Interviewer: The target is a DUF6972 domain-containing protein from Cyanophyceae: MPLEDGDKRKPPRGLNLAERHVQKHLPDTPQMLKLLKEDGKAHVFNDLQTLLEVTEALFESGEFVGTVRGHERYGMYFDRAIGYRIDLEGTRLPLYFAEMKIIKGEYHVIPRTKPSEVI

The starting minibinder is: MERVRRILRRTLRRIERRAVSPELRMLALRTFAGIAVMRKEGLTEESFRREIEENREALERVMSPEELEEFVREMEAAIRQ

Computed backbone of the complex, before any changes:
């Protein structure tokens, strides 16, 4: 469920993509496989085209969901699956939410099941 | 602006399907995301051309000269709309 605190903050502009954080959210990268081993699951976008589409949508329509240690988060639901969570058994669960995280002039996007818990 | 987004996504899909290296795929994503961000800060033919020139080496590693010329033409036409 999205936050309803009334904050209408919008993502800032001029941010650079944090490439190092994106690879773990793409299928079958070494970074994704490491997360799968370490956490028992990984969340990935369907493909690069979908990641770009989600990025565009978040900059245009993402809702502020909170701040954790000064790092703003913006999120939105999509009307179709934009990625999946994969576990060690290879089971895939569709994901309909995505979140942009902003850190020191950089951003990256993460597919999720629901908004992250923030303050 | 929908045409700009369609061209960017279609082109990125073509690049991804070529089985180019992960590094080249990431270069393409970064470049196209940069163009998308610039849209919110005033995408014009001039700013688009500047972005292409700044990234020409990367773009030439993921597209043939003919494909790059077509991409630029399509984008400029979409921007003029």
């Amino acid at each position: 469920m999205p936050l309803e605190d009334g904050d209408k903050r919008k993502p800032p502009r001029g941010l650079n993509l944090a490439e190092r954080h994106v690879q773990k959210h793409l299928p079958d990268t070494p970074q994704m496989l490491k997360l799968l081993k370490e956490d028992g699951k990984a969340h990935v976008f369907n493909d690069l085209q979908t990641l770009l589409e989600v990025t565009e949508a978040l900059f245009e329509s993402g809702e502020f969901v909170g701040t954790v240690r000064g790092h703003e988060r913006y999120g939105m639901y999509f009307d179709r699956a934009i990625g999946y969570r994969i576990d060690l058994e290879g089971t895939r669960l569709p994901l309909y939410f995505a979140e942009m995280k902003i850190i020191k002039g950089e951003y990256h996007v993460i597919p999720r099941t629901k908004p992250s818990e923030v303050i | 602006m929908e045409r700009v987004r369609r061209i960017l996504r279609r082109t990125l899909r073509r690049i991804e399907r070529r089985a180019v290296s992960p590094e080249l795929r990431m270069l393409a994503l970064r470049t196209f995301a940069g163009i998308a961000v610039m849209r919110k800060e005033g995408l014009t033919e001039e700013s688009f051309r500047r972005e292409i020139e700044e990234n020409r080496e990367a773009l030439e590693r993921v597209m043939s000269p003919e494909e790059l010329e077509e991409f630029v033409r399509e984008m400029e036409a979409a921007i003029r709309q």

Designer: All structures and binding effects here are computed rather than measured, and may be mistaken.

Interviewer: The first candidate swaps binder arginine 9 to asparagine and phenylalanine 32 to methionine. Arg9 lies against target Gln49 and Glu53 and forms a salt bridge with Glu56; Phe32 grazes target Leu52. What happens to complex formation?

Designer: It is predicted to be strongly disfavoured, with no reliable bound arrangement. Losing a positive charge beside acidic residues is a plausible cause, though the swaps aren't separated.

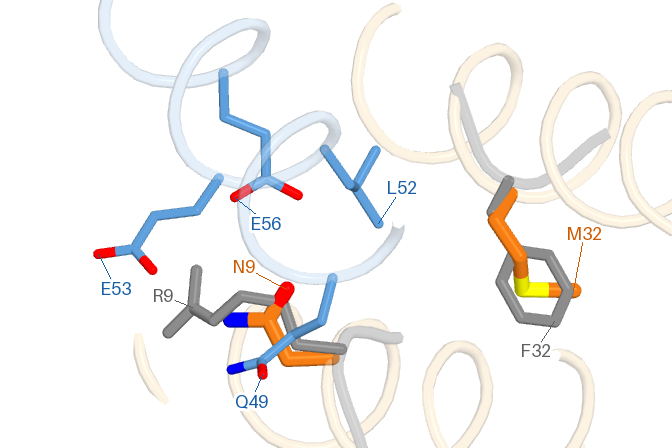
Arginine 9 to asparagine and phenylalanine 32 to methionine, overlaid on the parent's pose, with old side chains gray, new ones orange, and target Gln49, Leu52, Glu53 and Glu56 blue. Each close-up shows one of several predicted models, with close polar atoms joined by dashes; some don't hold up in repeat predictions, and the text doesn't count them.

Interviewer: Are methionine 26 to leucine and alanine 33 to valine a help, a hindrance or neither? Met26 touches target Glu19, Val22 and Gln23; Ala33 brushes target Leu52 and Tyr107.

Designer: A predicted hindrance. This candidate can't be placed with confidence, so contacts don't explain why.

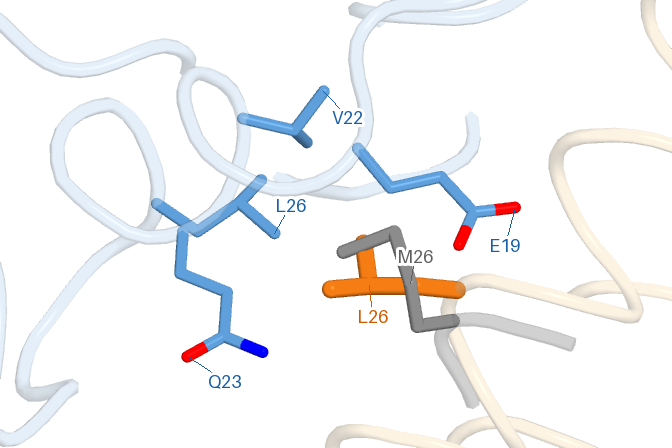
Methionine 26 to leucine, beside target Glu19, Val22 and Gln23.

Interviewer: Should I prioritize methionine 26 to leucine with leucine 27 to arginine and methionine 38 to glutamine? Of these, only Met26 has steady target contacts.

Designer: Yes, predicted binding rises, and this becomes the parent for further swaps. Binder Leu26 keeps methionine's contacts, Arg27 forms a salt bridge with target Glu19, and Gln38 skims target Gly14. The new charge pair probably helps. Leucine's acceptance here also casts suspicion on Val33 in the previous candidate.

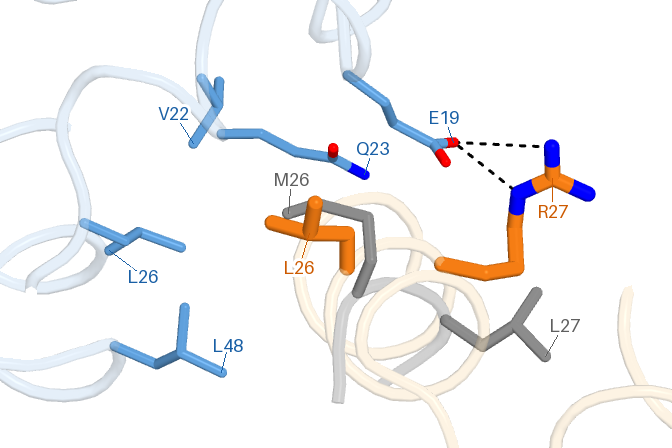
Methionine 26 to leucine and leucine 27 to arginine, near target Glu19, Val22 and Gln23.

Interviewer: What do you expect from arginine 13 to tryptophan, glutamate 23 to histidine and leucine 26 to aspartate? On the target, the arginine hydrogen-bonds to Gln49, the glutamate grazes Glu19 and Gln23, and the leucine covers Glu19, Val22 and Gln23.

Designer: I expect much weaker binding, and no dependable pose emerges. Aspartate would bring negative charge beside target Glu19 and nonpolar Val22, although any of the swaps could contribute.

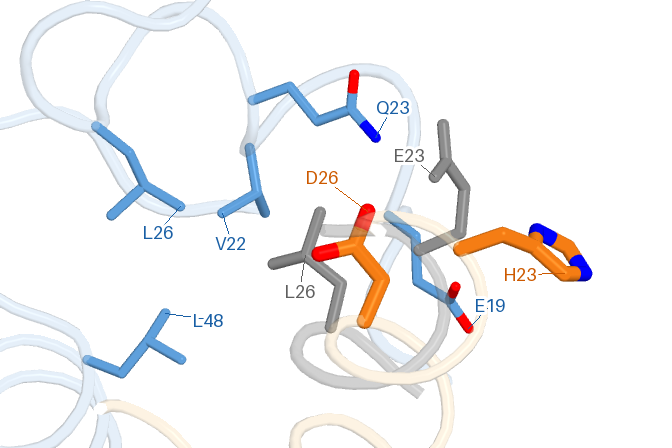
Leucine 26 to aspartate and glutamate 23 to histidine, overlaid on the parent's pose near target Glu19, Val22 and Gln23.

Interviewer: Would leucine 12 to phenylalanine be preferred over the parent? Leu12, in the binder's first helix, rests against target Leu48 and Leu52.

Designer: No, the parent is predicted to bind far better. Phe12 keeps those partners and adds target Gln49, so contacts alone don't explain the drop. Perhaps the rigid ring fits this leucine surface poorly.

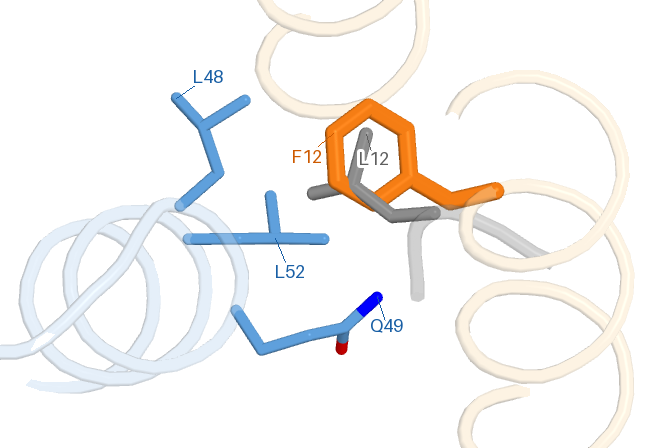
Leucine 12 to phenylalanine, with target Leu48, Gln49 and Leu52.

Interviewer: Predict the effect of arginine 30 to alanine. From the binder's second helix, Arg30 touches target Asn16 and Leu17 and forms a salt bridge with Glu19.

Designer: Complex formation is predicted to be favoured, making this the parent. Ala30 still touches target Leu17 and Glu19, and binder Glu16 regains contact with target Asp47. With Arg27 already pairing with Glu19, another long, flexible arginine may cost more than it contributes.

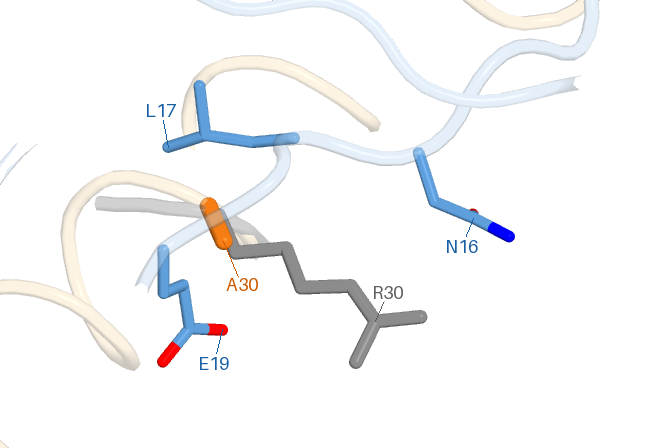
Arginine 30 to alanine, with target Asn16, Leu17 and Glu19.

Interviewer: What is your verdict on proline 22 to glutamine with alanine 33 to leucine? Pro22 has no steady partner, and Ala33 only just reaches target Leu52 and Tyr107.

Designer: A help, by prediction, and both carry forward. Gln22 meets target Thr29, while Leu33 settles against target Leu17, Leu52 and Thr55. Leucine plausibly fills nonpolar space that alanine leaves empty, but either swap could be responsible.

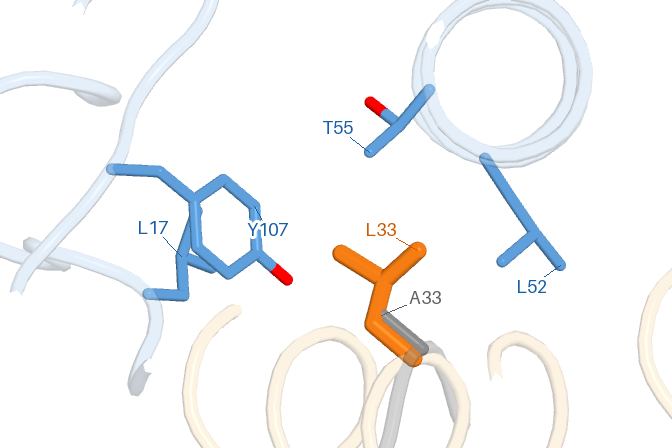
Alanine 33 to leucine, among target Leu17, Leu52, Thr55 and Tyr107.

Interviewer: Does glutamate 16 to isoleucine, with arginine 39 to histidine and lysine 40 to threonine, deserve priority? Glu16 touches target Asp47 and Leu48, hydrogen-bonding to the latter's backbone. Arg39 has no steady contact; Lys40 lies along target Arg13 and Gly14.

Designer: No, predicted binding falls sharply. Ile16 keeps only packing with target Leu48, which binder Leu12 loses. His39 stays unengaged and Thr40 makes glancing contacts, though binder Glu41 gains a salt bridge to target Arg13. The lost hydrogen bond may matter more than relieving repulsion from Asp47.

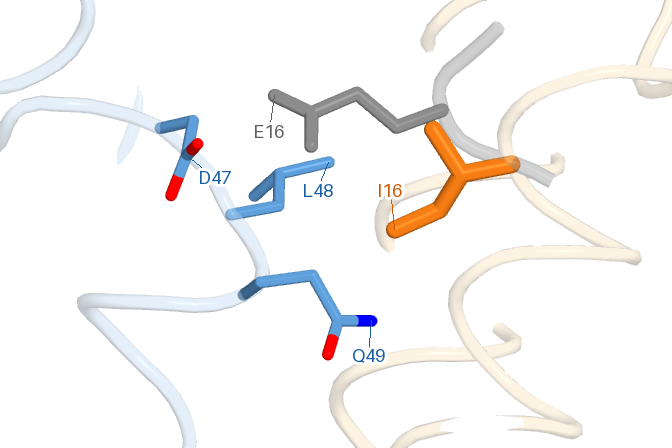
Glutamate 16 to isoleucine, beside target Asp47, Leu48 and Gln49.

Interviewer: What would lysine 40 to proline do, given that lysine's contacts with target Arg13 and Gly14?

Designer: Probably nothing: predicted binding is about the same, so the parent stays. Pro40 grazes target Arg13, while binder Gln38 hydrogen-bonds to target Gly14's backbone and touches Leu15, possibly compensating.

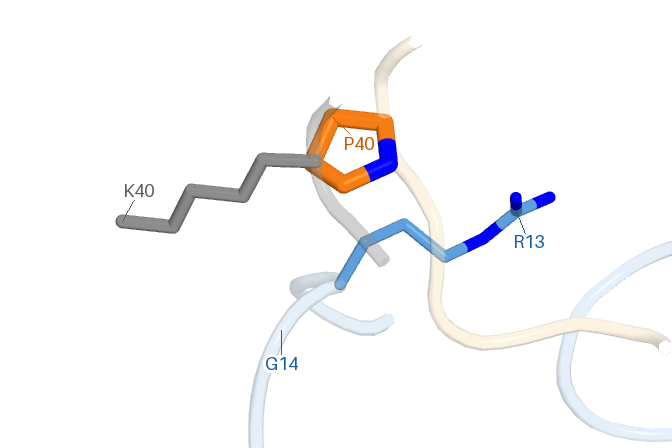
Lysine 40 to proline, near target Arg13 and Gly14.

Interviewer: Would arginine 25 to tryptophan with arginine 39 to methionine beat the parent? Arg25 leans on target Leu48; Arg39 lacks a steady partner.

Designer: No, modelled binding is far better for the parent, and this candidate's placement is uncertain. I suspect position 25, where a bulky ring may not fit as a flexible arginine does.

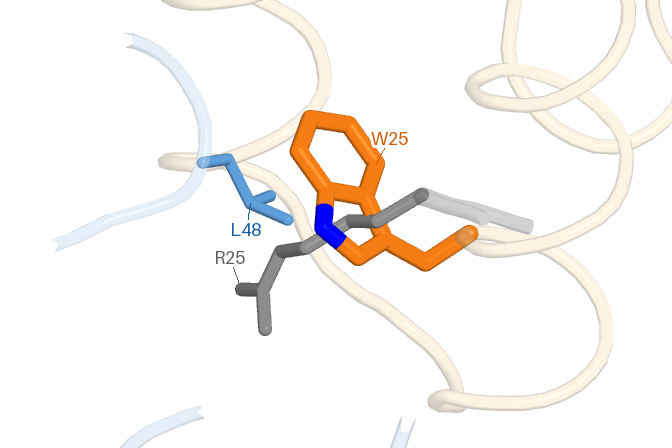
Arginine 25 to tryptophan, beside target Leu48.

Interviewer: Predict the outcome of arginine 9 to lysine, arginine 13 to threonine and leucine 29 to phenylalanine. Binder Arg9 engages target Gln49, Glu53 and Glu56; binder Arg13 now only brushes Gln49; Leu29 meets target Leu17, Leu51 and Leu52.

Designer: The complex is predicted to be heavily disfavoured. Lys9 pairs with target Glu53 instead of Glu56, Thr13 hydrogen-bonds to target Gln49, and Phe29 adds target Leu48. Binder Arg25 loses Leu48, and Lys40 loses target Arg13. The relocated salt bridge or crowding by the ring could be responsible.

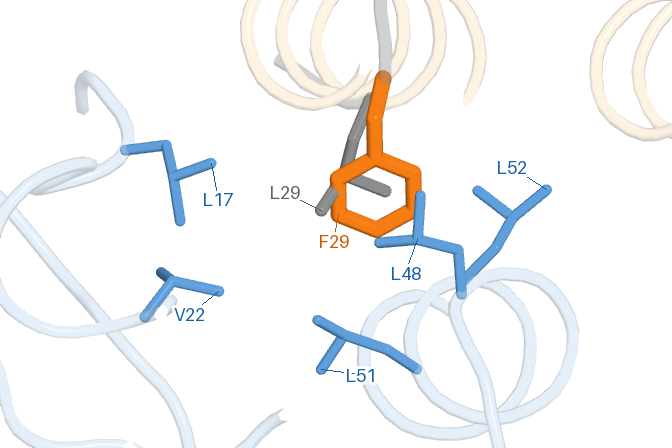
Leucine 29 to phenylalanine, among target Leu17, Leu48, Leu51 and Leu52.

Interviewer: Do arginine 5 to glutamine and leucine 33 to phenylalanine help or hinder? Arg5 touches target Glu56 and forms a salt bridge with Glu60; Leu33 contacts target Leu17, Leu52 and Thr55.

Designer: They are a major predicted hindrance, leaving no trustworthy pose. Glutamine gives up the charge and phenylalanine may be too large, but I can't apportion the loss.

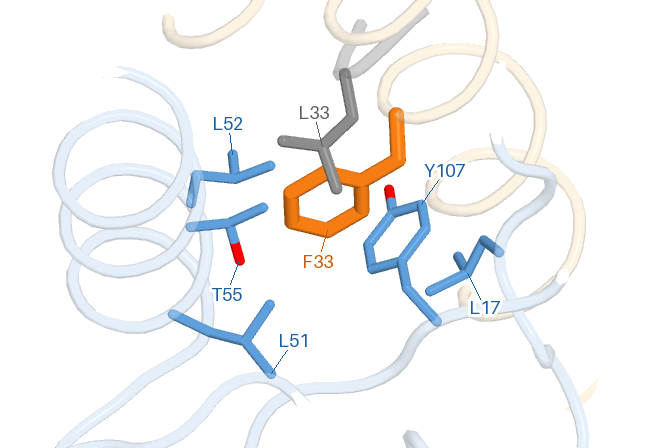
Leucine 33 to phenylalanine, among target Leu17, Leu52, Thr55 and Tyr107.

Interviewer: Should I prioritize arginine 27 to leucine? Arg27 pairs with target Glu19.

Designer: No, computed binding falls. Leu27 scarcely reaches Glu19, although binder Gln38 gains contacts with target Gly14 and Leu15. This lone swap supports the inference that the salt bridge is useful.

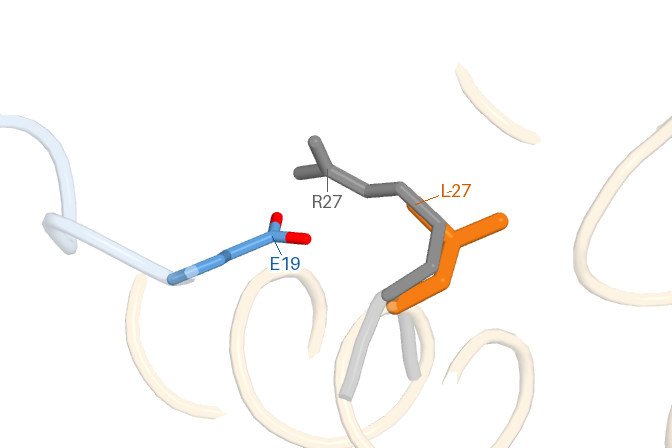
Arginine 27 to leucine, beside target Glu19.

Interviewer: What do you expect from arginine 13 to glutamine, alanine 30 to isoleucine and lysine 40 to serine? On the target, the arginine skims Gln49, the alanine touches Leu17 and Glu19, and the lysine meets Arg13 and Gly14.

Designer: Much weaker predicted binding. Gln13 and Ile30 keep the same partners, but the binder shifts, Ser40 disengages, and Leu29 loses target Leu17. Branching close to the backbone at position 30 might push the helix aside, though that swap isn't isolated.

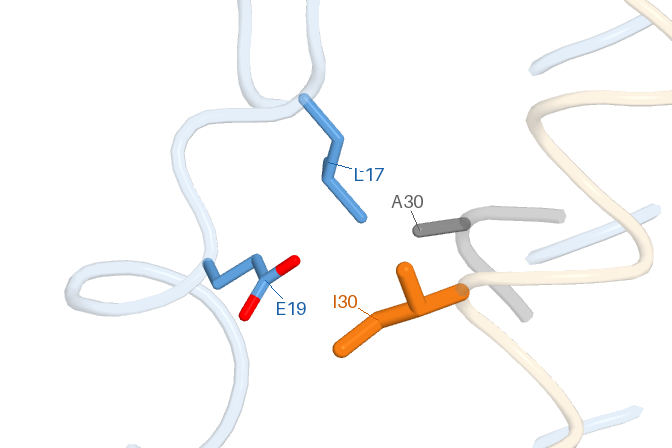
Alanine 30 to isoleucine, with target Leu17 and Glu19.

Interviewer: Would you prefer arginine 5 to tyrosine, leucine 26 to glutamine and lysine 40 to tyrosine over the parent? The old residues respectively touch target Glu56 and Glu60, Val22 and Gln23, and Arg13 and Gly14.

Designer: No, the parent is expected to bind much better. No convincing arrangement appears, possibly because a salt bridge and a nonpolar contact are given up together.

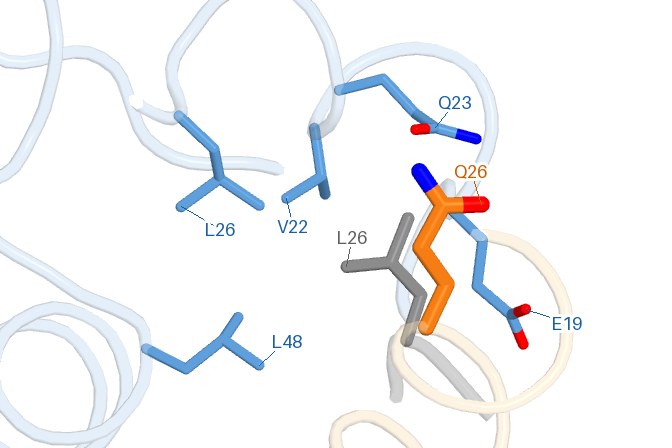
Leucine 26 to glutamine, overlaid on the parent's pose near target Glu19, Val22 and Gln23.

Interviewer: How does the complex respond to leucine 26 to phenylalanine, leucine 33 to isoleucine and arginine 39 to asparagine? Binder Leu26 touches target Val22 and Gln23; Leu33 meets target Leu17, Leu52 and Thr55; Arg39 has no steady contact.

Designer: Its formation is predicted to be favoured, and all three carry forward. Phe26 adds target Glu19, Ile33 loses target Thr55, and Asn39 stays unengaged. Binder Glu16 and Gln22 gain hydrogen bonds to the target backbone at Gln49 and Asp28 respectively. Leu29 trades target Leu17 and Leu52 for Leu48, and Ala30 also loses Leu17. The broader ring and added hydrogen bonds may outweigh those losses.

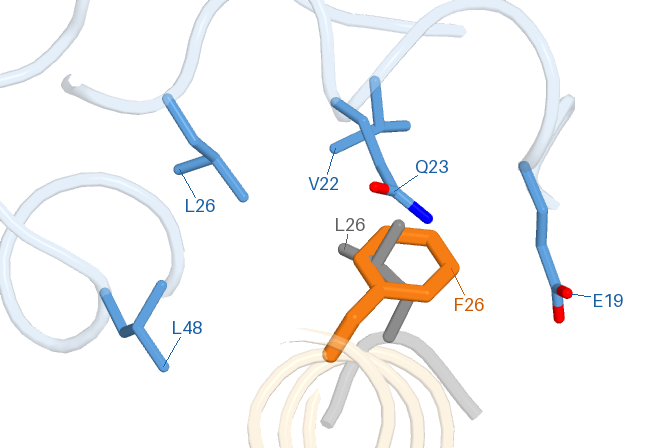
Leucine 26 to phenylalanine, beside target Glu19, Val22 and Gln23.

Interviewer: What is your verdict on alanine 36 to valine with valine 37 to leucine? They sit against target Glu56 and Phe59 respectively.

Designer: A large predicted hindrance, without a reliable pose. Both side chains grow, so space may be tight at one or both sites.

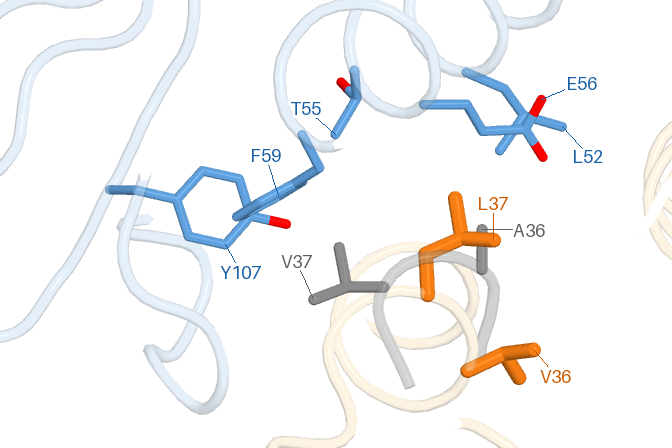
Alanine 36 to valine and valine 37 to leucine, near target Thr55, Glu56 and Phe59.

Interviewer: Which design comes out best overall?

Designer: The parent carrying Gln22, Phe26, Arg27, Ala30, Ile33, Gln38 and Asn39. Its interface is confidently modelled, and it is predicted to bind far better than the start: MERVRRILRRTLRRIERRAVSQELRFRALATFIGIAVQNKEGLTEESFRREIEENREALERVMSPEELEEFVREMEAAIRQ

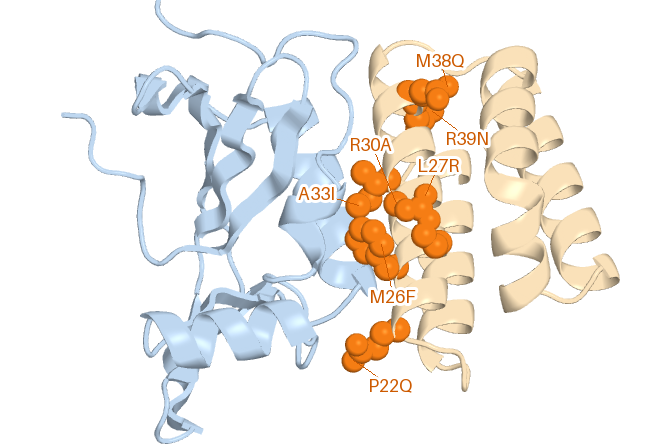
The final complex, with the target pale blue, the binder pale orange, and side chains that differ from the start as orange spheres.

Interviewer: What does this target want from a binder?

Designer: The predictions favour nonpolar packing flanked by positive charges. Binder Leu12, Leu29 and leucine or isoleucine at 33 cover target Leu17, Leu48, Leu51 and Leu52, while a hydrophobic residue at 26, phenylalanine in the best design, covers target Val22. Arginines at 5, 9 and 27 pair with target Glu60, Glu56 and Glu19 respectively, and binder Glu16 and Gln22 hydrogen-bond to the target's backbone.

They also favour keeping the binder's Arg25, Ala30, Ala36 and Val37, and avoiding phenylalanine at 12, 29 or 33 and polar residues at 26. The case is clearest for Leu12, Arg27 and Ala30, which single swaps isolate; the rest is inferred from combined swaps.